# A two-helix minibinder for a colicin D immunity protein domain

An arginine sits in the middle of this site, on a helical face of the target, and five side chains of the starting binder crowd around it. The target is a colicin D immunity protein domain-containing protein from Mycobacterium; the sequence shown may be one domain of it. The binder is a 63-residue minibinder that docks with two helices.

Target sequence: MTNDDVSRDRTAYLRQLALDSLNSYGGGFADLERVDRDLKSIIRSLNDVADPSWTSSLLRLWGQLEIIYALALDEERFRLSEEDEAYVQGVIAELRAKLRGYNLPPVRDTDEETR

Starting design: MPKPPKTIKEFVEEYQELLEDLQKNEGDDESIDEELEKILDDIDEYIDRYRRRRRRRRRRRRR

This is the structural model for those sequences.
């Protein structure tokens, strides 16, 4: 990757996609499945263009969602308990904080003002 | 007699132990990160196989 502007734009785009997915989480097994799948794909794409330390911290948090999803599948129920739901919400809050707290290089065109 | 494969609970315990080790090191242990990724890959394979077994089924054999 020889163009820092392209990597910065990709990172900002992928970060926003992840935030959109997390912000749309309304609860329940189907939403957990969707968010788990979305973040897996987005974090794999971030590995190519973003800071590795940050990407690893996102992967570790996503792993906690993956584990809850796998446990729910293994129990053959398509519902999350109140305890699972609270745990998932906590992990989602941490993911949002990690995504919002990342210091992207400034994206001059559209970052804050236009989109 | 061969051992049964790991359960999801065993994978979860291993994952949480590695996360704890990573936090103690404050960071940057590439070897621990690789182990975490392996566990997550194994869990992904479990999920895929679980879904295939579910679809495959419910075979009913009348014998």
């Amino acid at each position: 990757m020889t163009n820092d502007d392209v990597s910065r734009d990709r990172t900002a785009y992928l970060r926003q996609l992840a935030l959109d997915s997390l912000n749309s989480y309304g609860g329940g097994f189907a939403d957990l499945e969707r968010v788990d799948r979305d973040l897996k794909s987005i974090i794999r794409s971030l590995n190519d263009v973003a800071d590795p330390s940050w990407t690893s911290s996102l992967l570790r948090l996503w792993g906690q969602l993956e584990i809850i999803y796998a446990l729910a599948l293994d129990e053959e129920r398509f519902r999350l308990s109140e305890e699972d739901e609270a745990y998932v919400q906590g992990v989602i809050a941490e993911l949002r904080a990690k995504l919002r707290g990342y210091n992207l290089p400034p994206v001059r065109d559209t970052d804050e003002e236009t989109r | 007699m061969p051992k049964p494969p790991k359960t999801i609970k065993e994978f979860v315990e291993e994952y949480q132990e590695l996360l704890e080790d990573l936090q103690k090191n404050e960071g940057d242990d590439e070897s621990i990160d690789e182990e975490l990724e392996k566990i997550l890959d194994d869990i992904d394979e479990y999920i895929d196989r679980y879904r295939r077994r579910r679809r495959r089924r419910r075979r009913r054999r009348r014998r």

That arginine is the target's R60. In the starting design, binder residues Y15, L19 and L22 on the first helix and D33 and L36 on the second all met it. Further along, I8, V12, I43 and I47 covered a greasy strip running from the target's I67 to L73, while D44 and R51 faced its charged residues K40 and E33.

No binding was measured for this account: the structures and the effects described are all predictions. Each mutant was compared with the working design, which it replaced only if the predictions favored it.

## 1. Y50F + R51E + R54L

All three mutations sat late in the second helix. Y50 hydrogen-bonded through its side chain to the backbone of the target's L73 and packed on L73 and E76. R51 formed a salt bridge with E33 and a hydrogen bond with Y69, and R54 lay against E76.

The mutant was computed to be neutral, so the working design stayed as it was. F50 kept the packing and added D74, E51 still hydrogen-bonded to Y69 despite sitting near the like-charged E33, and L54 moved to F78. Probably the retained aromatic packing offset the lost polar contacts.

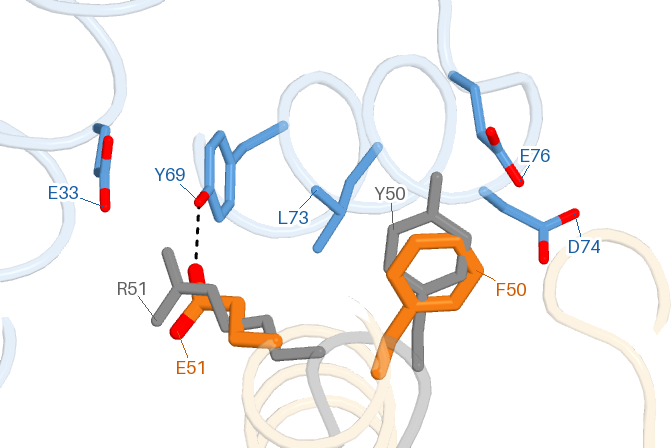
Close-up of Y50F and R51E, with the old side chains in gray, the new ones in orange and the target's E33, Y69, L73, D74 and E76 in blue. In every panel, a dashed line is a polar contact in that particular model; the text goes by what most predictions agree on, which may be fewer bonds.

## 2. Y15I + R51L

Y15, on the first helix, hydrogen-bonded through its side chain to the backbone of the target's R60 and packed on G63 and I67. R51 held its salt bridge with E33 and its contacts with Y69.

This pair was computed to be unfavorable, and it was set aside. I15 kept only I67, and L51 rested on L73. The binder's L19 also lost its contact with Q64, although D44 gained a salt bridge with R37. Isoleucine has neither ring nor hydroxyl, which may be why it replaced tyrosine poorly, but the two mutations were not separated.

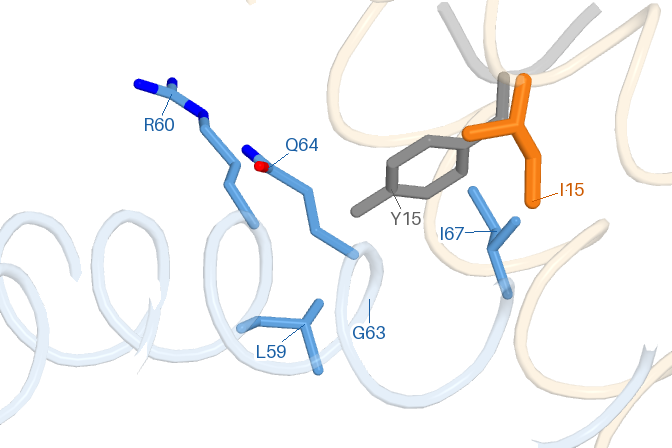
Close-up of Y15I, with the target's L59, R60, G63, Q64 and I67.

## 3. Y15L + E37D + L40M

Y15 again gave up its place over R60, G63 and I67. On the second helix, E37 packed on the target's L59, and L40 packed on W62 and G63.

The triple mutant was computed to be strongly unfavorable, leaving the working design unchanged. The model could not place the mutant reliably, so its contacts cannot be read. Leucine, like isoleucine, lacks tyrosine's hydroxyl, but any of the three mutations could have contributed.

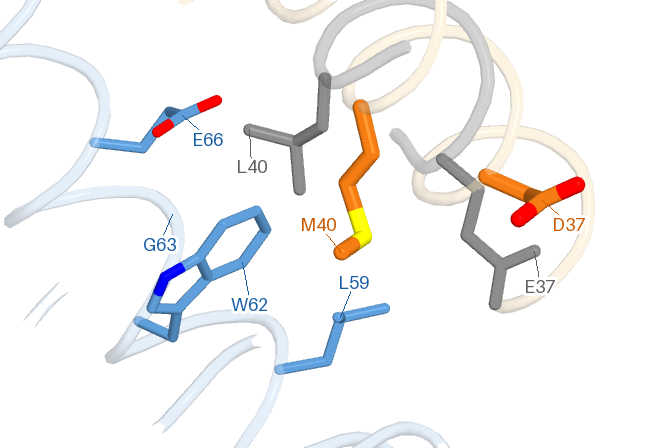
Close-up of L40M and E37D, with the mutant laid onto the earlier design's pose and the target's L59, W62, G63 and E66 shown.

## 4. K9W + Y15Q + R51N

K9, near the start of the first helix, only grazed the target's L71. Y15 had its hydrogen bond to the R60 backbone and its packing on G63 and I67; R51 had its salt bridge with E33 and its contacts with Y69.

Strongly unfavorable was the computed result, and the mutations were dropped. Again no trustworthy placement came out. Glutamine is polar but has no aromatic ring to cover I67, a plausible part of the loss; the large tryptophan at position 9 may matter as well.

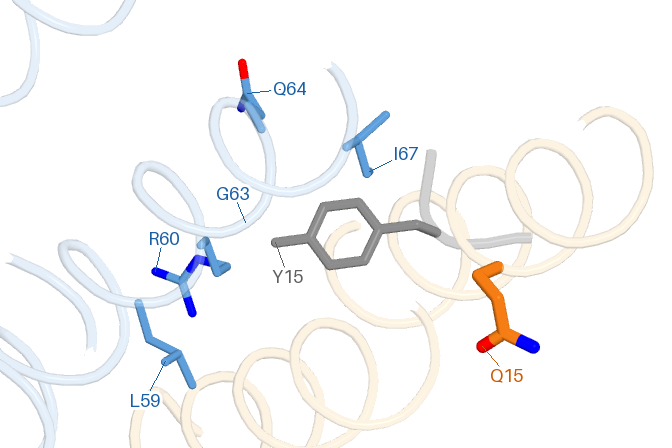
Close-up of Y15Q, with the mutant laid onto the earlier design's pose and the target's L59, R60, G63, Q64 and I67 shown.

## 5. Y50T + R54H

Here Y50, with its hydrogen bond to the L73 backbone and its packing on L73 and E76, became a small threonine. R54, which lay on the target's E76, became histidine.

The change was computed to be neutral, and the working design was kept. T50 held on to L73 alone, H54 made only glancing contact with L73, E76 and F78, and R51 lost its hydrogen bond to Y69. This end of the helix seems to contribute little, since shedding contacts here cost nothing noticeable.

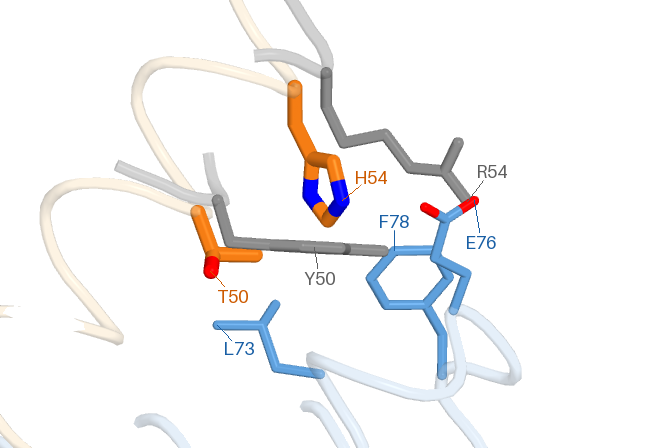
Close-up of Y50T and R54H, with the target's L73, E76 and F78.

## 6. I8L + D41E + R51L

I8, on the first helix, packed on the target's A70, L71 and D74. D41, on the second, just reached R44, and R51 bridged to E33 and touched Y69.

Computed to be neutral, this mutant did not displace the working design. L8 packed on the same three residues, E41 made no lasting contact with the target, and L51 settled on L73. Isoleucine and leucine are similar in size and greasiness, which fits the unchanged packing at position 8.

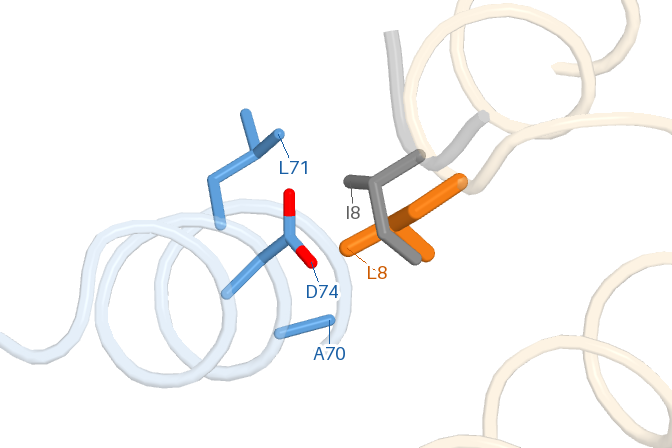
Close-up of I8L, with the target's A70, L71 and D74.

## 7. Y15V + L40I + D44S

Y15 contacted R60, G63 and I67, and L40 packed on W62 and G63. D44, on the same helix as L40, formed a salt bridge with the target's K40 while lying close to the like-charged E66.

The mutant was computed to be strongly unfavorable, and none of it was carried forward. Its pose was too uncertain to interpret. Serine cannot supply the negative charge that faced K40, and valine cannot replace tyrosine's ring or hydroxyl; which loss weighed more is unknown.

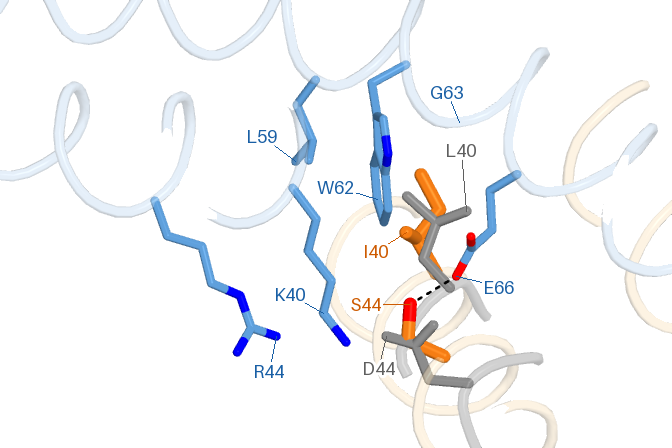
Close-up of L40I and D44S, with the target's K40, R44, L59, W62, G63 and E66.

## 8. K9V + E37R

K9 brushed the target's L71 from the first helix, and E37 packed on L59 from the second.

This mutant was computed to be neutral, so the working design stood. V9 lost its slight contact, R37 of the binder still packed on L59, and L19 let go of Q64. The contact with L59 probably relies on the length of the side chain more than on its charge, as glutamate and arginine both made it.

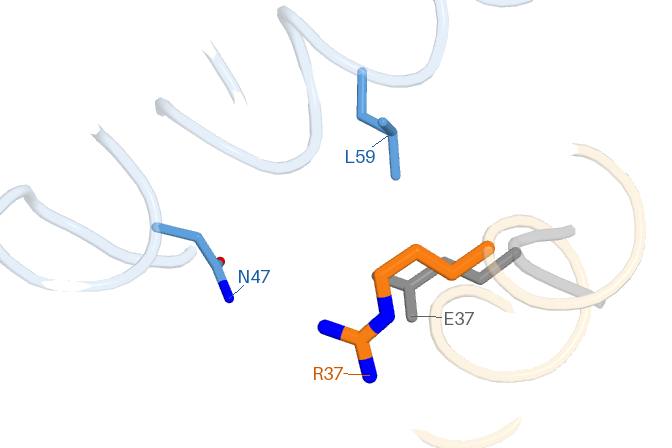
Close-up of E37R, with the target's N47 and L59.

## 9. D41Y + I47M + Y50H

All three positions lie on the second helix. D41 barely reached the target's R44, I47 packed on Y69, A70 and L73, and Y50 hydrogen-bonded to the L73 backbone while packing on L73 and E76.

The combination was computed to be unfavorable and went no further. No dependable pose was available, so the contacts do not explain the result, and no single mutation can be blamed.

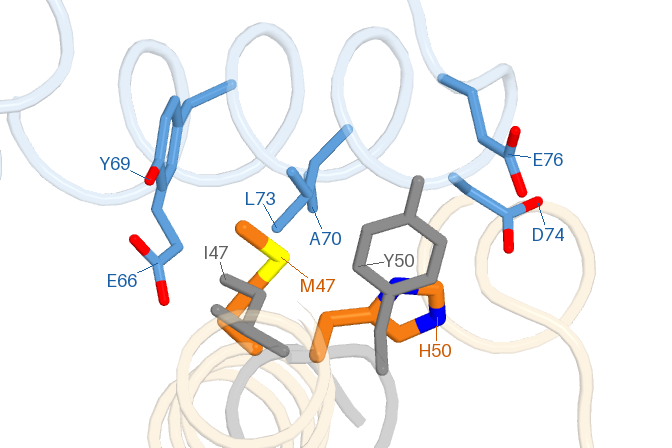
Close-up of I47M and Y50H, with the target's E66, Y69, A70, L73, D74 and E76.

## 10. Y46W + I47V + R51E

Y46, on the second helix, hydrogen-bonded to the target's D74. Its neighbor I47 packed on Y69, A70 and L73, and R51 had its salt bridge with E33 and its contacts with Y69.

The triple mutant was computed to be favorable and became the working design, with all three mutations carried forward. W46 packed on A70, L73 and D74, V47 kept all of I47's contacts, and E51 kept the hydrogen bond to Y69. D44 gained a salt bridge with R37 and packing on W62 and E66. Against that, Y15 lost its hydrogen bond and G63, and L19 lost Q64. Tryptophan's broad aromatic surface is a likely contributor, though it was not tested alone.

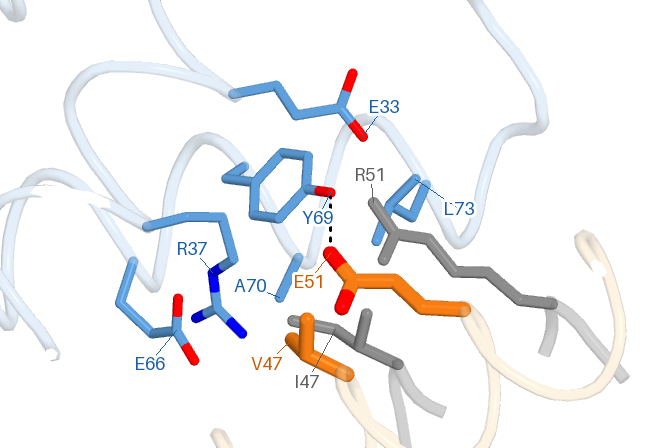
Close-up of I47V and R51E, with the target's E33, R37, E66, Y69, A70 and L73.

## 11. D33N + L40E

D33, at the start of the second helix, formed a salt bridge with the target's R60. L40, further along, packed on W62 and G63.

Computed to be favorable, this pair was added to the working design. N33 kept a hydrogen bond to R60, and E40 took over the salt bridge. Y15 regained its hydrogen bond to the R60 backbone and its packing on G63, Q16 gained I67, and E37 lost L59. The likely gain is a negative charge at position 40 paired with the positive R60, although the two mutations came together.

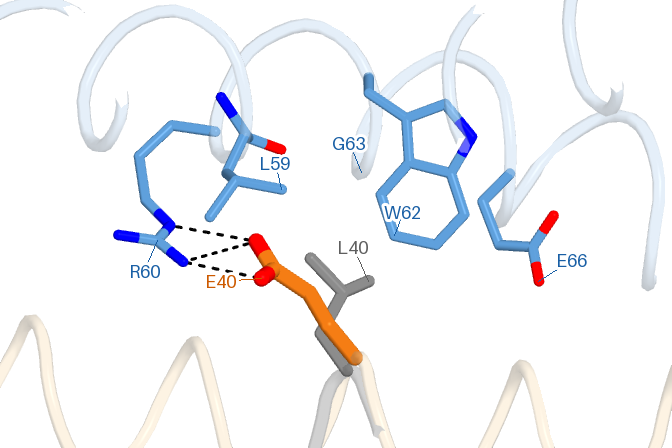
Close-up of L40E, with the target's L59, R60, W62, G63 and E66.

## 12. Y15F + L19I + E37M

Y15 once more had its hydrogen bond and its packing on G63 and I67. L19, one turn along the first helix, now packed on the target's Q64, and E37 merely skimmed R60.

The mutant was computed to be strongly unfavorable, and the working design was retained. The model was not confident about where the binder sat. Phenylalanine keeps the ring but loses the hydroxyl, a possible reason that the other two mutations leave unproven.

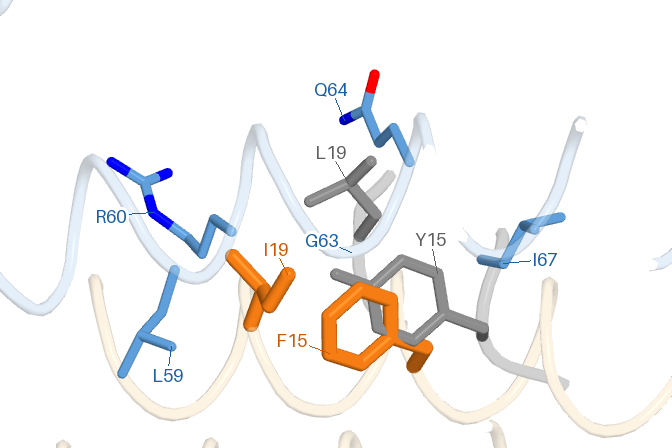
Close-up of Y15F and L19I, with the target's L59, R60, G63, Q64 and I67.

## 13. Y15F + L19N + E37A

The same three positions changed, with the same starting contacts: Y15 on R60, G63 and I67, L19 on Q64, and E37 just touching R60.

Once again the effect was computed to be strongly unfavorable, and the mutations were discarded. This time the contacts were readable. F15 kept I67 but lost both the hydrogen bond and G63, N19 lost its hold on the target, and Q16 came away from I67. Losing tyrosine's hydroxyl probably hurt, as did putting a small polar residue in place of L19.

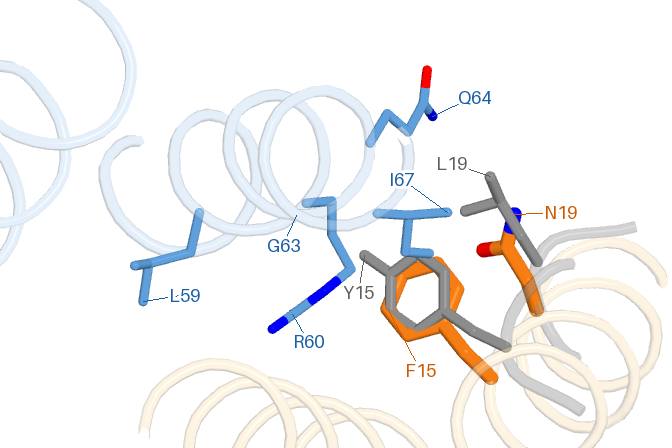
Close-up of Y15F and L19N, with the target's L59, R60, G63, Q64 and I67.

## 14. I8L + Q16Y + E35M

I8 packed on the target's A70 and D74, and Q16, also on the first helix, packed on I67. E35, on the second helix, had no lasting contact.

The mutant was computed to be unfavorable, so the working design did not change. L8 added L71, and Y16 stayed on I67 and hydrogen-bonded to Y87. But the neighboring Y15 lost its hydrogen bond and G63, and I43 swapped E66 for I67. The bulk of Y16 may have disturbed Y15.

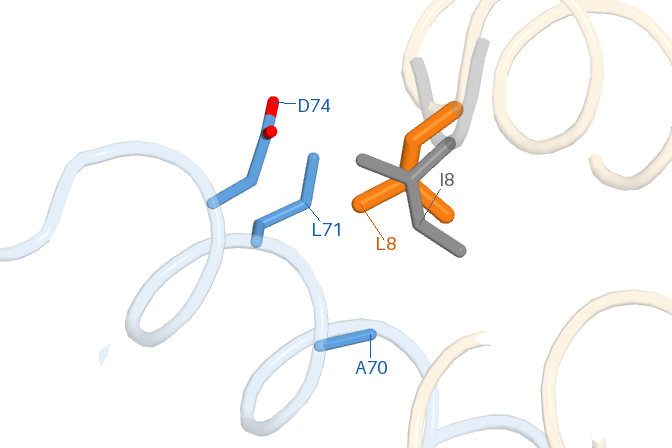
Close-up of I8L, with the target's A70, L71 and D74.

## 15. P5S + Y15F

P5 lies in the loop before the first helix and had no steady contact with the target. Y15 held the R60 backbone, G63 and I67.

This pair was computed to be strongly unfavorable and was rejected. The placement was unreliable. Since P5 had little to lose at the interface, the missing hydroxyl of F15 is the likelier cause, though P5S could have affected the binder's own fold.

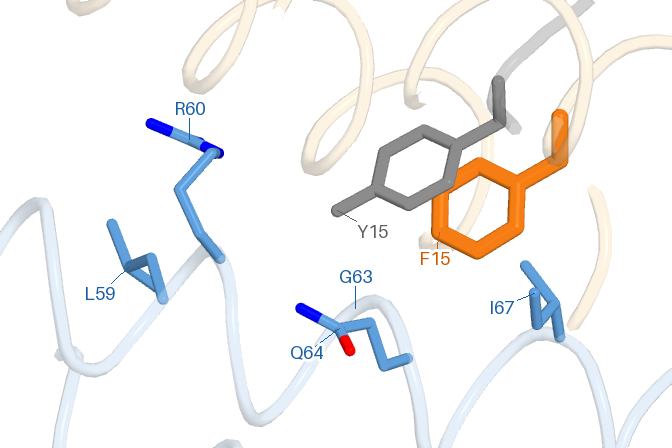
Close-up of Y15F, with the mutant laid onto the earlier design's pose and the target's L59, R60, G63, Q64 and I67 shown.

## 16. N33E + Y50H

N33 hydrogen-bonded to the target's R60. Y50 hydrogen-bonded to the backbone of L73 and packed on that residue.

The mutant was computed to be strongly unfavorable, and the working design survived intact. E33 of the binder formed a salt bridge with R60 and a hydrogen bond with S56, H50 kept both of Y50's contacts, and R57 bridged to E76. Only D44's packing on E66 was lost. These contacts do not explain so large a drop.

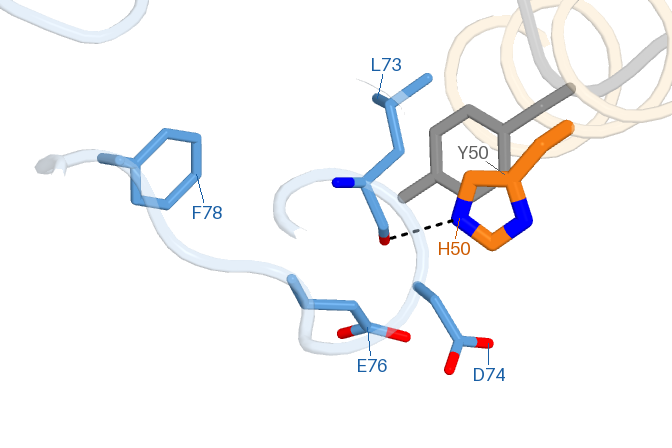
Close-up of Y50H, with the target's L73, D74, E76 and F78.

## The final design

The overall best was the design reached with D33N + L40E on top of Y46W + I47V + R51E. Relative to the start, it was computed to be strongly favorable, with a confident predicted interface.

Final design: MPKPPKTIKEFVEEYQELLEDLQKNEGDDESINEELEKIEDDIDEWVDRYERRRRRRRRRRRR

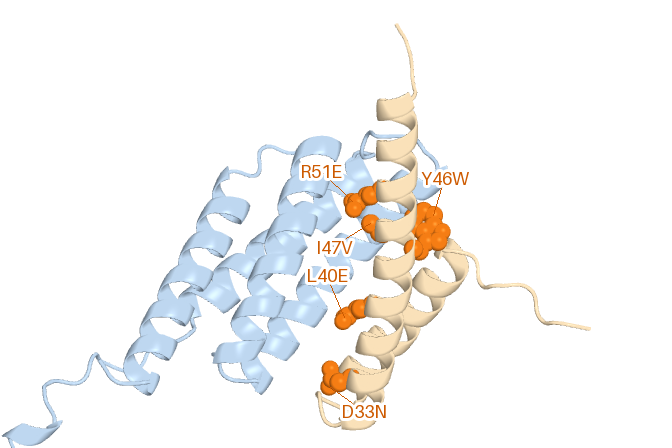
The whole final complex, with the target in pale blue, the binder in pale orange and the side chains that differ from the start as orange spheres.

## What this target wants from a binder

The predictions favor tyrosine at position 15, where it can pack on the target's G63 and I67 and hydrogen-bond to the R60 backbone. Every mutant that replaced it, with isoleucine, leucine, glutamine, valine or phenylalanine, fared worse, always alongside other mutations.

Around R60, they favor glutamate at 40 with asparagine at 33, tested only as a pair. An acid at 44 suits the target's R37 and K40. On the greasy strip, they favor isoleucine or leucine at 8, valine or isoleucine at 47, and tryptophan at 46, the last seen only in combination. Leucine at 19 is best left alone, though its replacements were always paired with Y15F.

Positions 51 and 54 look forgiving. Position 50 accepted phenylalanine and threonine, but both mutants with histidine there did worse, for reasons the contacts leave open. The main things to avoid are losing Y15 and crowding it with a bulky neighbor at 16, the second a more tentative lesson.